# Mutating a nanobody against the MAGE domain of melanoma-associated antigen 10

The target is the MAGE domain of human melanoma-associated antigen 10, a cancer-testis antigen. The site combines a helical surface, mostly near the start of the domain, with several neighbouring loops.

Target sequence: IDEKVTDLVQFLLFKYQMKEPITKAEILESVIRNYEDHFPLLFSEASECMLLVFGIDVKEVDPTGHSFVLVTSLGLTYDGMLSDVQSMPKTGILILILSIVFIEGYCTPEEVIWEALNMMGLYDGMEHLIYGEPRKLLTQDWVQENYLEYRQVPGSDPARYEFLWGPRAHAEIRKMSLLKFLAKVNGSDPRSFPLWYEEA

Starting nanobody: QVQLVESGGGLVQPGGSLRLSCAASGFNFKIYYMTWVRQAPGKGPEWIAVIYPNGSTLRTDSTKGRFTISRDNAKNTLYLQMTSLKPEDTALYYCAKLDYFDSPANPKYRGPGTQVTVSS

The predicted pose of the binder on its target:
Amino acid sequence: IDEKVTDLVQFLLFKYQMKEPITKAEILESVIRNYEDHFPLLFSEASECMLLVFGIDVKEVDPTGHSFVLVTSLGLTYDGMLSDVQSMPKTGILILILSIVFIEGYCTPEEVIWEALNMMGLYDGMEHLIYGEPRKLLTQDWVQENYLEYRQVPGSDPARYEFLWGPRAHAEIRKMSLLKFLAKVNGSDPRSFPLWYEEA
Amino acid sequence: QVQLVESGGGLVQPGGSLRLSCAASGFNFKIYYMTWVRQAPGKGPEWIAVIYPNGSTLRTDSTKGRFTISRDNAKNTLYLQMTSLKPEDTALYYCAKLDYFDSPANPKYRGPGTQVTVSS
């Protein structure tokens, strides 16, 4: 079962990279051939992984449930796949970072971000198969894409740094959609965040 | 079941070239990341190169661009073209299947390896 979820996620990533739609028949034939009775569970678990790890929504495109397309979550126009050496979508971790900055009032100390990343196995100075070097991604790539701002905390000595939402994040992300995403990640109702809910 | 069988290793003089092959079966080869890892005597495993399903590659700096990873999805075969070989390249070379959770240096599924020895 777990290996079949992994195979299905790998297949979905492959189809996303090729910009191709997906049919139930392809999945049954190519990935879960001897596990047809488990399709609803396997598909649900793989779709959840696509959303939470990669920031990719698996959307049904016809009323019969036989075909699907893969799109970036929250309508983001970026998935991080523009580099020759990086062919994995990075939208999931970007959404997580923007969520943390949002919860902290659109401004959060660098240390808070690194603590969250460390819990996910991402470390400053360590190359990652999906994300490359995390410091470059956070402080250079996503700043250059205008999703984040990285600045010295005003008046700090010794110098401390903080992350803010960049103008592209403000323009692209609907706050209610982000609250719904956070509720799913934490198992919480979006209404349990009244300050952020009122800002949405 | 996942099977990976490396070939093409051997004894070669410094400056020489080798092409390693890895025959893969038991999984959907074309959707998986594949990697080459080497282990020199008395050292831990060292990741060499990764190739993604779309053909993009990532290489370690330690080989200074002398090694090229490639794949043939029609033949379920992974390759490593090695040039300008040095005695420091002497190691057991493994191919491995990577999923999105694996570290390139510590893959869950790897082959038994093929020995490359570079000496005069």

Every statement about binding here, like every structure, comes from computation rather than measurement. Each design adds a mutation to the baseline, the best design so far, and is compared with it.

## Y52I

Y52I, in CDR2, ranks lower than the starting nanobody. The tyrosine lies against target S87 and M88 and hydrogen-bonds to the backbone of L129. Isoleucine has neither ring nor hydroxyl, which may be why the mutant cannot be placed reliably.

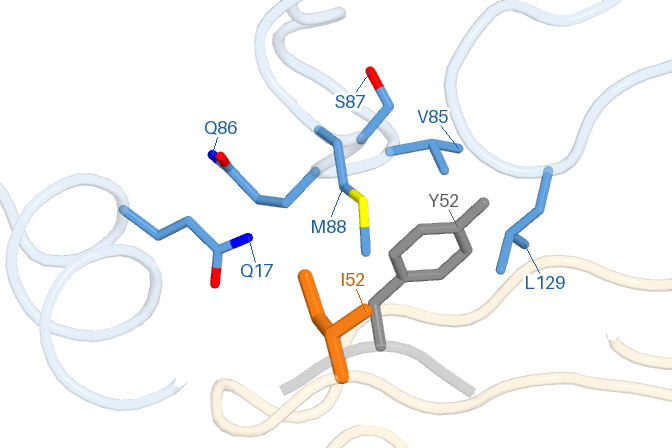
Y52I, with the old side chain gray, the new one orange, and target Q17, V85, Q86, S87, M88 and L129 blue. Here and below, any dashes link polar atoms that lie close in one sampled model; the text follows the consensus of the predictions, so the two can differ.

## Y33F

In CDR1, Y33F is predicted to strengthen binding and becomes the baseline. Tyrosine contacts target M88, whereas phenylalanine also reaches Q10, L129 and I130, and binder N54 now meets target Q17. Losing the hydroxyl probably lets the ring settle into this largely hydrophobic patch.

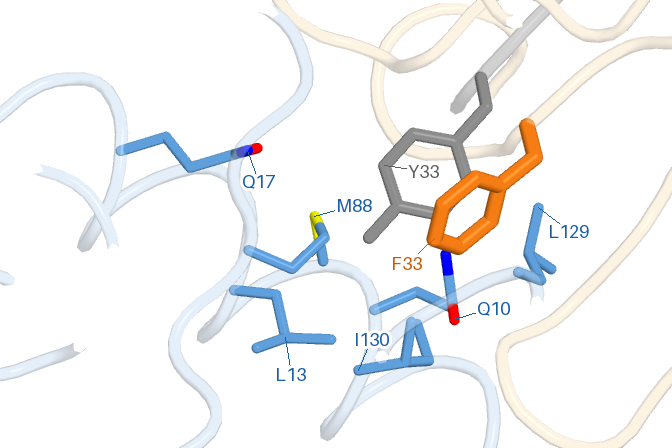
Y33F beside target Q10, L13, Q17, M88, L129 and I130.

## Y52R

Predicted affinity is far lower with Y52R. The baseline tyrosine bridges target M88 and the L129 backbone, while arginine yields no convincing complex. A flexible, charged chain seems a poor substitute for a ring between these loops.

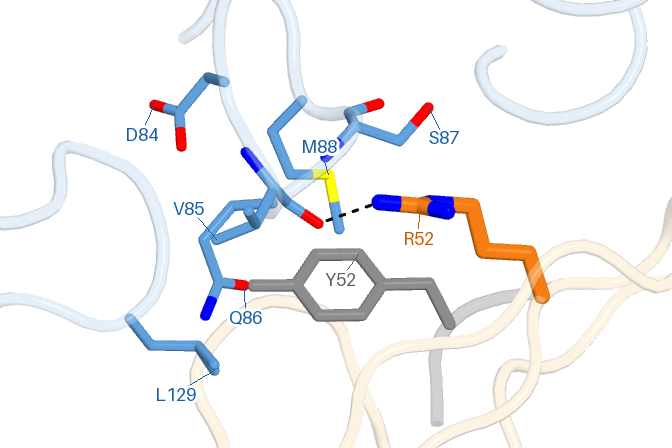
Y52R with target D84, V85, Q86, S87, M88 and L129.

## F101P

F101P, in CDR3, is predicted to be severely damaging. Phenylalanine rests on target L195 and W196, and with proline the binding mode becomes uncertain. Proline removes much of that hydrophobic surface and restricts the backbone, so it may also distort the loop.

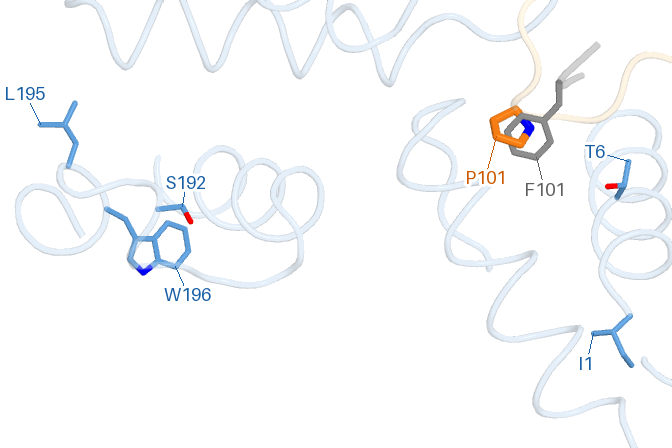
F101P near target I1, T6, S192, L195 and W196.

## N54H

The CDR2 mutation N54H probably ranks lower. Asparagine touches target Q17; histidine hydrogen-bonds to it and to the backbone of Q86 and S87, and binder S56 also bonds to the target backbone at Q86. These gains do not explain the likely setback: extra hydrogen bonds in a model need not mean a better design.

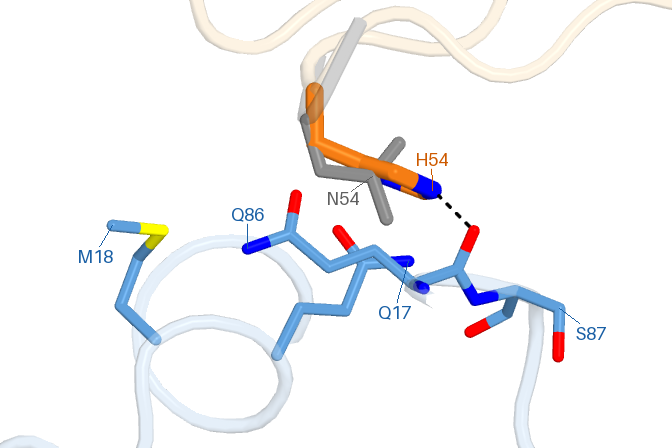
N54H with target Q17, M18, Q86 and S87.

## K30I

With K30I in CDR1, predicted affinity is probably lower. Lysine lies along target F14, which isoleucine only grazes, and binder F33 loses target Q10. The long aliphatic stem of lysine may reach the F14 ring better than a short, branched chain.

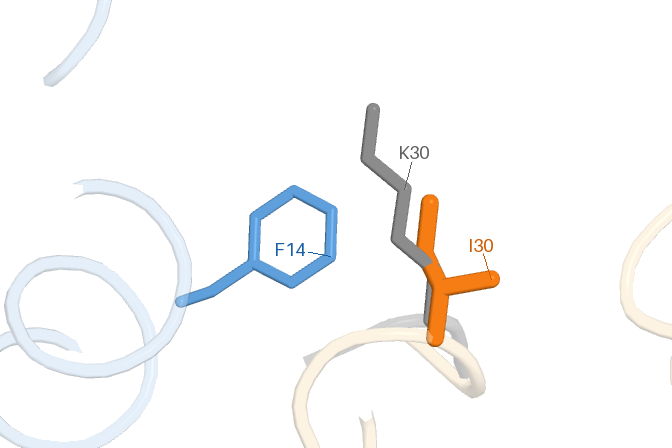
K30I beside target F14.

## Y100D

Y100D is predicted to weaken binding sharply. This CDR3 tyrosine sits among target T6, V9, C49, F54 and I130, with its backbone hydrogen-bonded to Q10. The aspartate design finds no dependable position, plausibly because a small, charged group cannot fill that mostly nonpolar surface and is costly to bury.

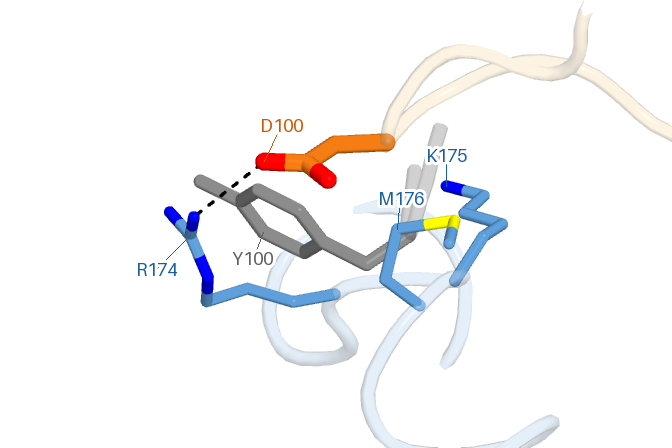
Y100D, with the old binder laid onto the new pose and target R174, K175 and M176 drawn.

## P53V

P53V, in CDR2, is predicted to be tolerated, ranking about level, and is not kept. Proline only brushes target F14 and Q17, while valine sits properly against F14. Binder N54 trades target Q17 for a hydrogen bond to S87, and binder F33 loses target Q10, so gains and losses may cancel.

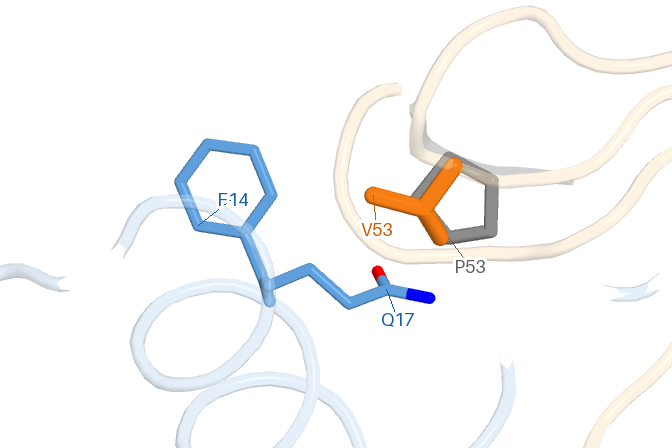
P53V next to target F14 and Q17.

## N54Y

N54Y is predicted to diminish binding. Asparagine contacts target Q17, but the tyrosine complex is too uncertain to interpret. Taken with the histidine result, this suggests that larger rings suit the position less well than a small amide.

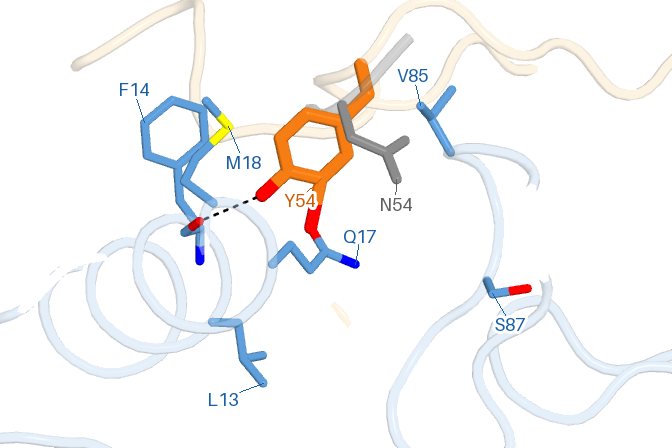
N54Y among target L13, F14, Q17, M18, V85 and S87.

## Y32S

The CDR1 mutation Y32S ranks far lower. Tyrosine hydrogen-bonds to target D7 and leans on Q10, and with serine no credible complex emerges. Serine keeps a hydroxyl but is presumably too short to deliver it to the same place.

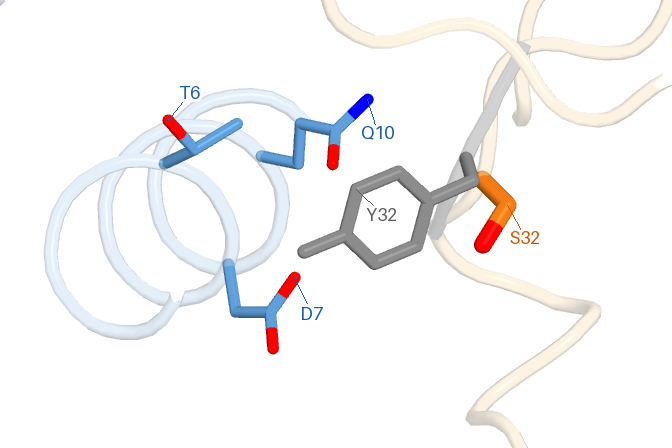
Y32S with target T6, D7 and Q10.

## D102E

D102E, in CDR3, is predicted to be advantageous and joins Y33F in the baseline. Either acid merely skims target L129. Binder Y100 gains packing against target Q10 but loses T6, while binder D99 loses its contact with Q10 and binder I31 its backbone hydrogen bond there. The side chain grows by a methylene at the same charge, and the contacts offer no clear reason for the gain.

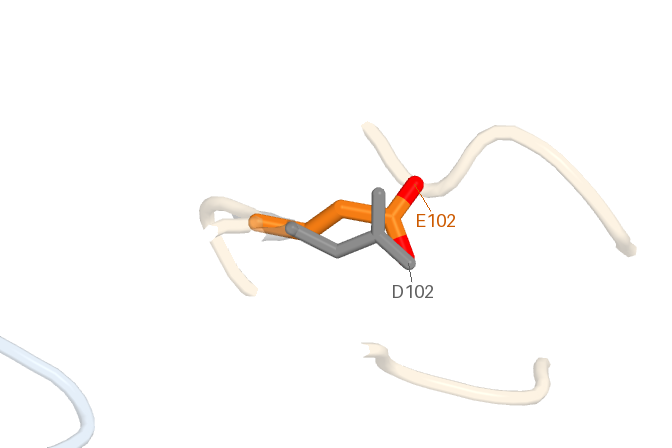
D102E, with no target residue close enough to be drawn.

## N106D

Predicted affinity is essentially unchanged by N106D, so the baseline stays. Neither residue at this CDR3 position holds a steady contact with the target, which may be why the added charge matters little. Elsewhere, binder I31 and D99 recover their interactions with target Q10 as binder Y100 loses its packing there.

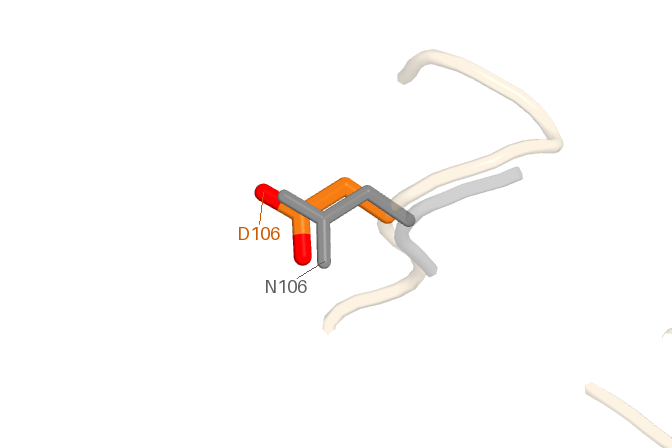
N106D, which has no target residue near enough to show.

## Y32L

Y32L is predicted to weaken binding greatly. In place of the tyrosine's hydrogen bond to target D7 and contact with Q10, there is no trustworthy complex. Since serine also fares badly, the position appears to need the ring's reach and its polar tip together.

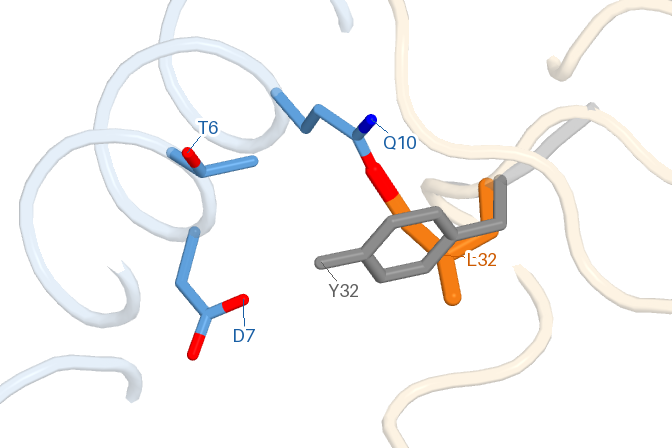
Y32L beside target T6, D7 and Q10.

## Y109N

Y109N, at the end of CDR3, ranks about the same and is not carried forward. The hydrogen bond to target E3 disappears, and asparagine makes no lasting contact. That bond may be dispensable, or offset by gains such as binder P53 against target F14 and binder Y100 against target T6.

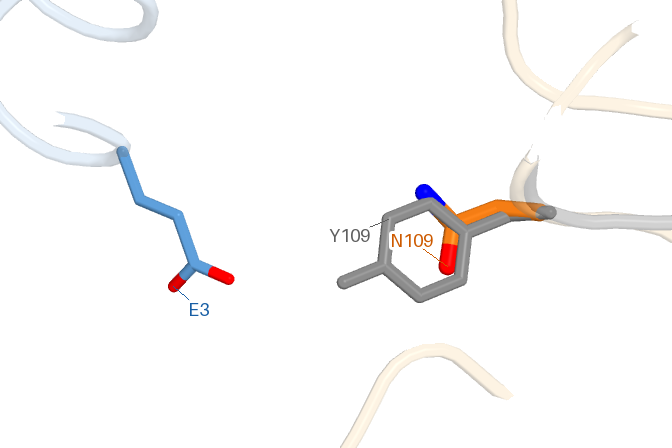
Y109N near target E3.

## Y52Q

Predicted affinity is lower with Y52Q. Glutamine hydrogen-bonds to target Q17 and S87, but gives up the tyrosine's packing against M88 and L129 and its bond to the L129 backbone. As with isoleucine and arginine, the likely cost is losing a ring that spans both target loops.

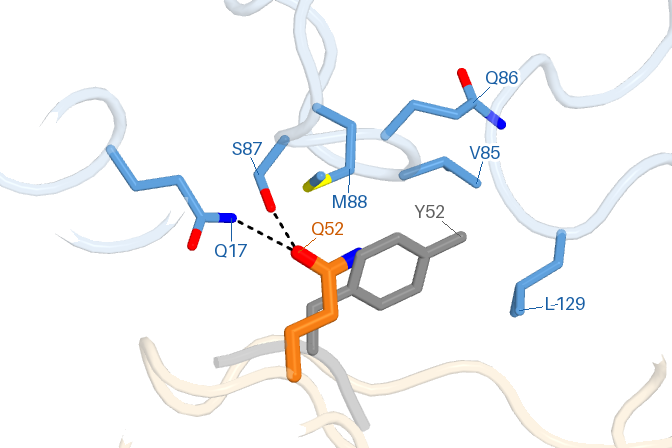
Y52Q among target Q17, V85, Q86, S87, M88 and L129.

## F101L

F101L is predicted to boost binding and is kept. In this baseline phenylalanine contacts target T6, whereas leucine lies against P194. Binder I31 and D99 regain their interactions with target Q10, and binder Y100 recovers target T6 while losing packing against Q10 and C49. Leucine may fit better by being smaller than phenylalanine yet still hydrophobic, without proline's backbone restriction.

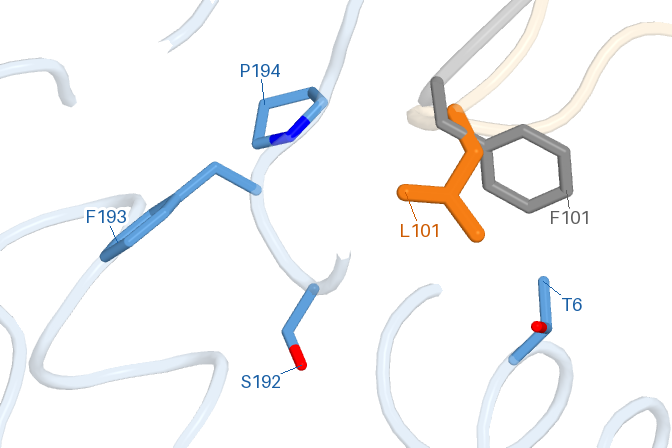
F101L with target T6, S192, F193 and P194.

## Y33F/D102E/F101L

The best design overall is Y33F/D102E/F101L. It ranks far higher than the start, although its predicted interface is only moderately confident.

Final sequence: QVQLVESGGGLVQPGGSLRLSCAASGFNFKIYFMTWVRQAPGKGPEWIAVIYPNGSTLRTDSTKGRFTISRDNAKNTLYLQMTSLKPEDTALYYCAKLDYLESPANPKYRGPGTQVTVSS

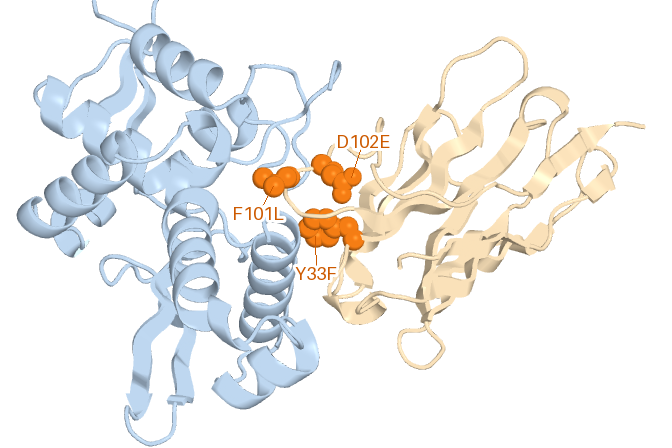
The whole Y33F/D102E/F101L complex, with the target pale blue, the binder pale orange and the mutated side chains as orange spheres.

The predictions favor a binder that holds both the target's first helix and the adjacent loops. On the helix, binder I31 covers target Q10, F11 and F14, binder Y32 hydrogen-bonds to target D7, and binder Y100 lies against target T6, V9 and nearby F54. The backbones of I31 and Y100 both bond to target Q10. Across the loops, the preference is for phenylalanine at binder position 33, against target M88, L129 and I130, and tyrosine at 52, reaching the target backbone at L129.

Around that core, the models favor leucine at binder position 101, glutamate at 102 for unclear reasons, a small amide at 54 and probably lysine at 30. Positions 53, 106 and 109 each tolerate the substitution tried. The predictions argue against replacing the tyrosines at 32, 52 or 100, especially with charged residues at the latter two, and against proline at 101 or a bulky ring at 54.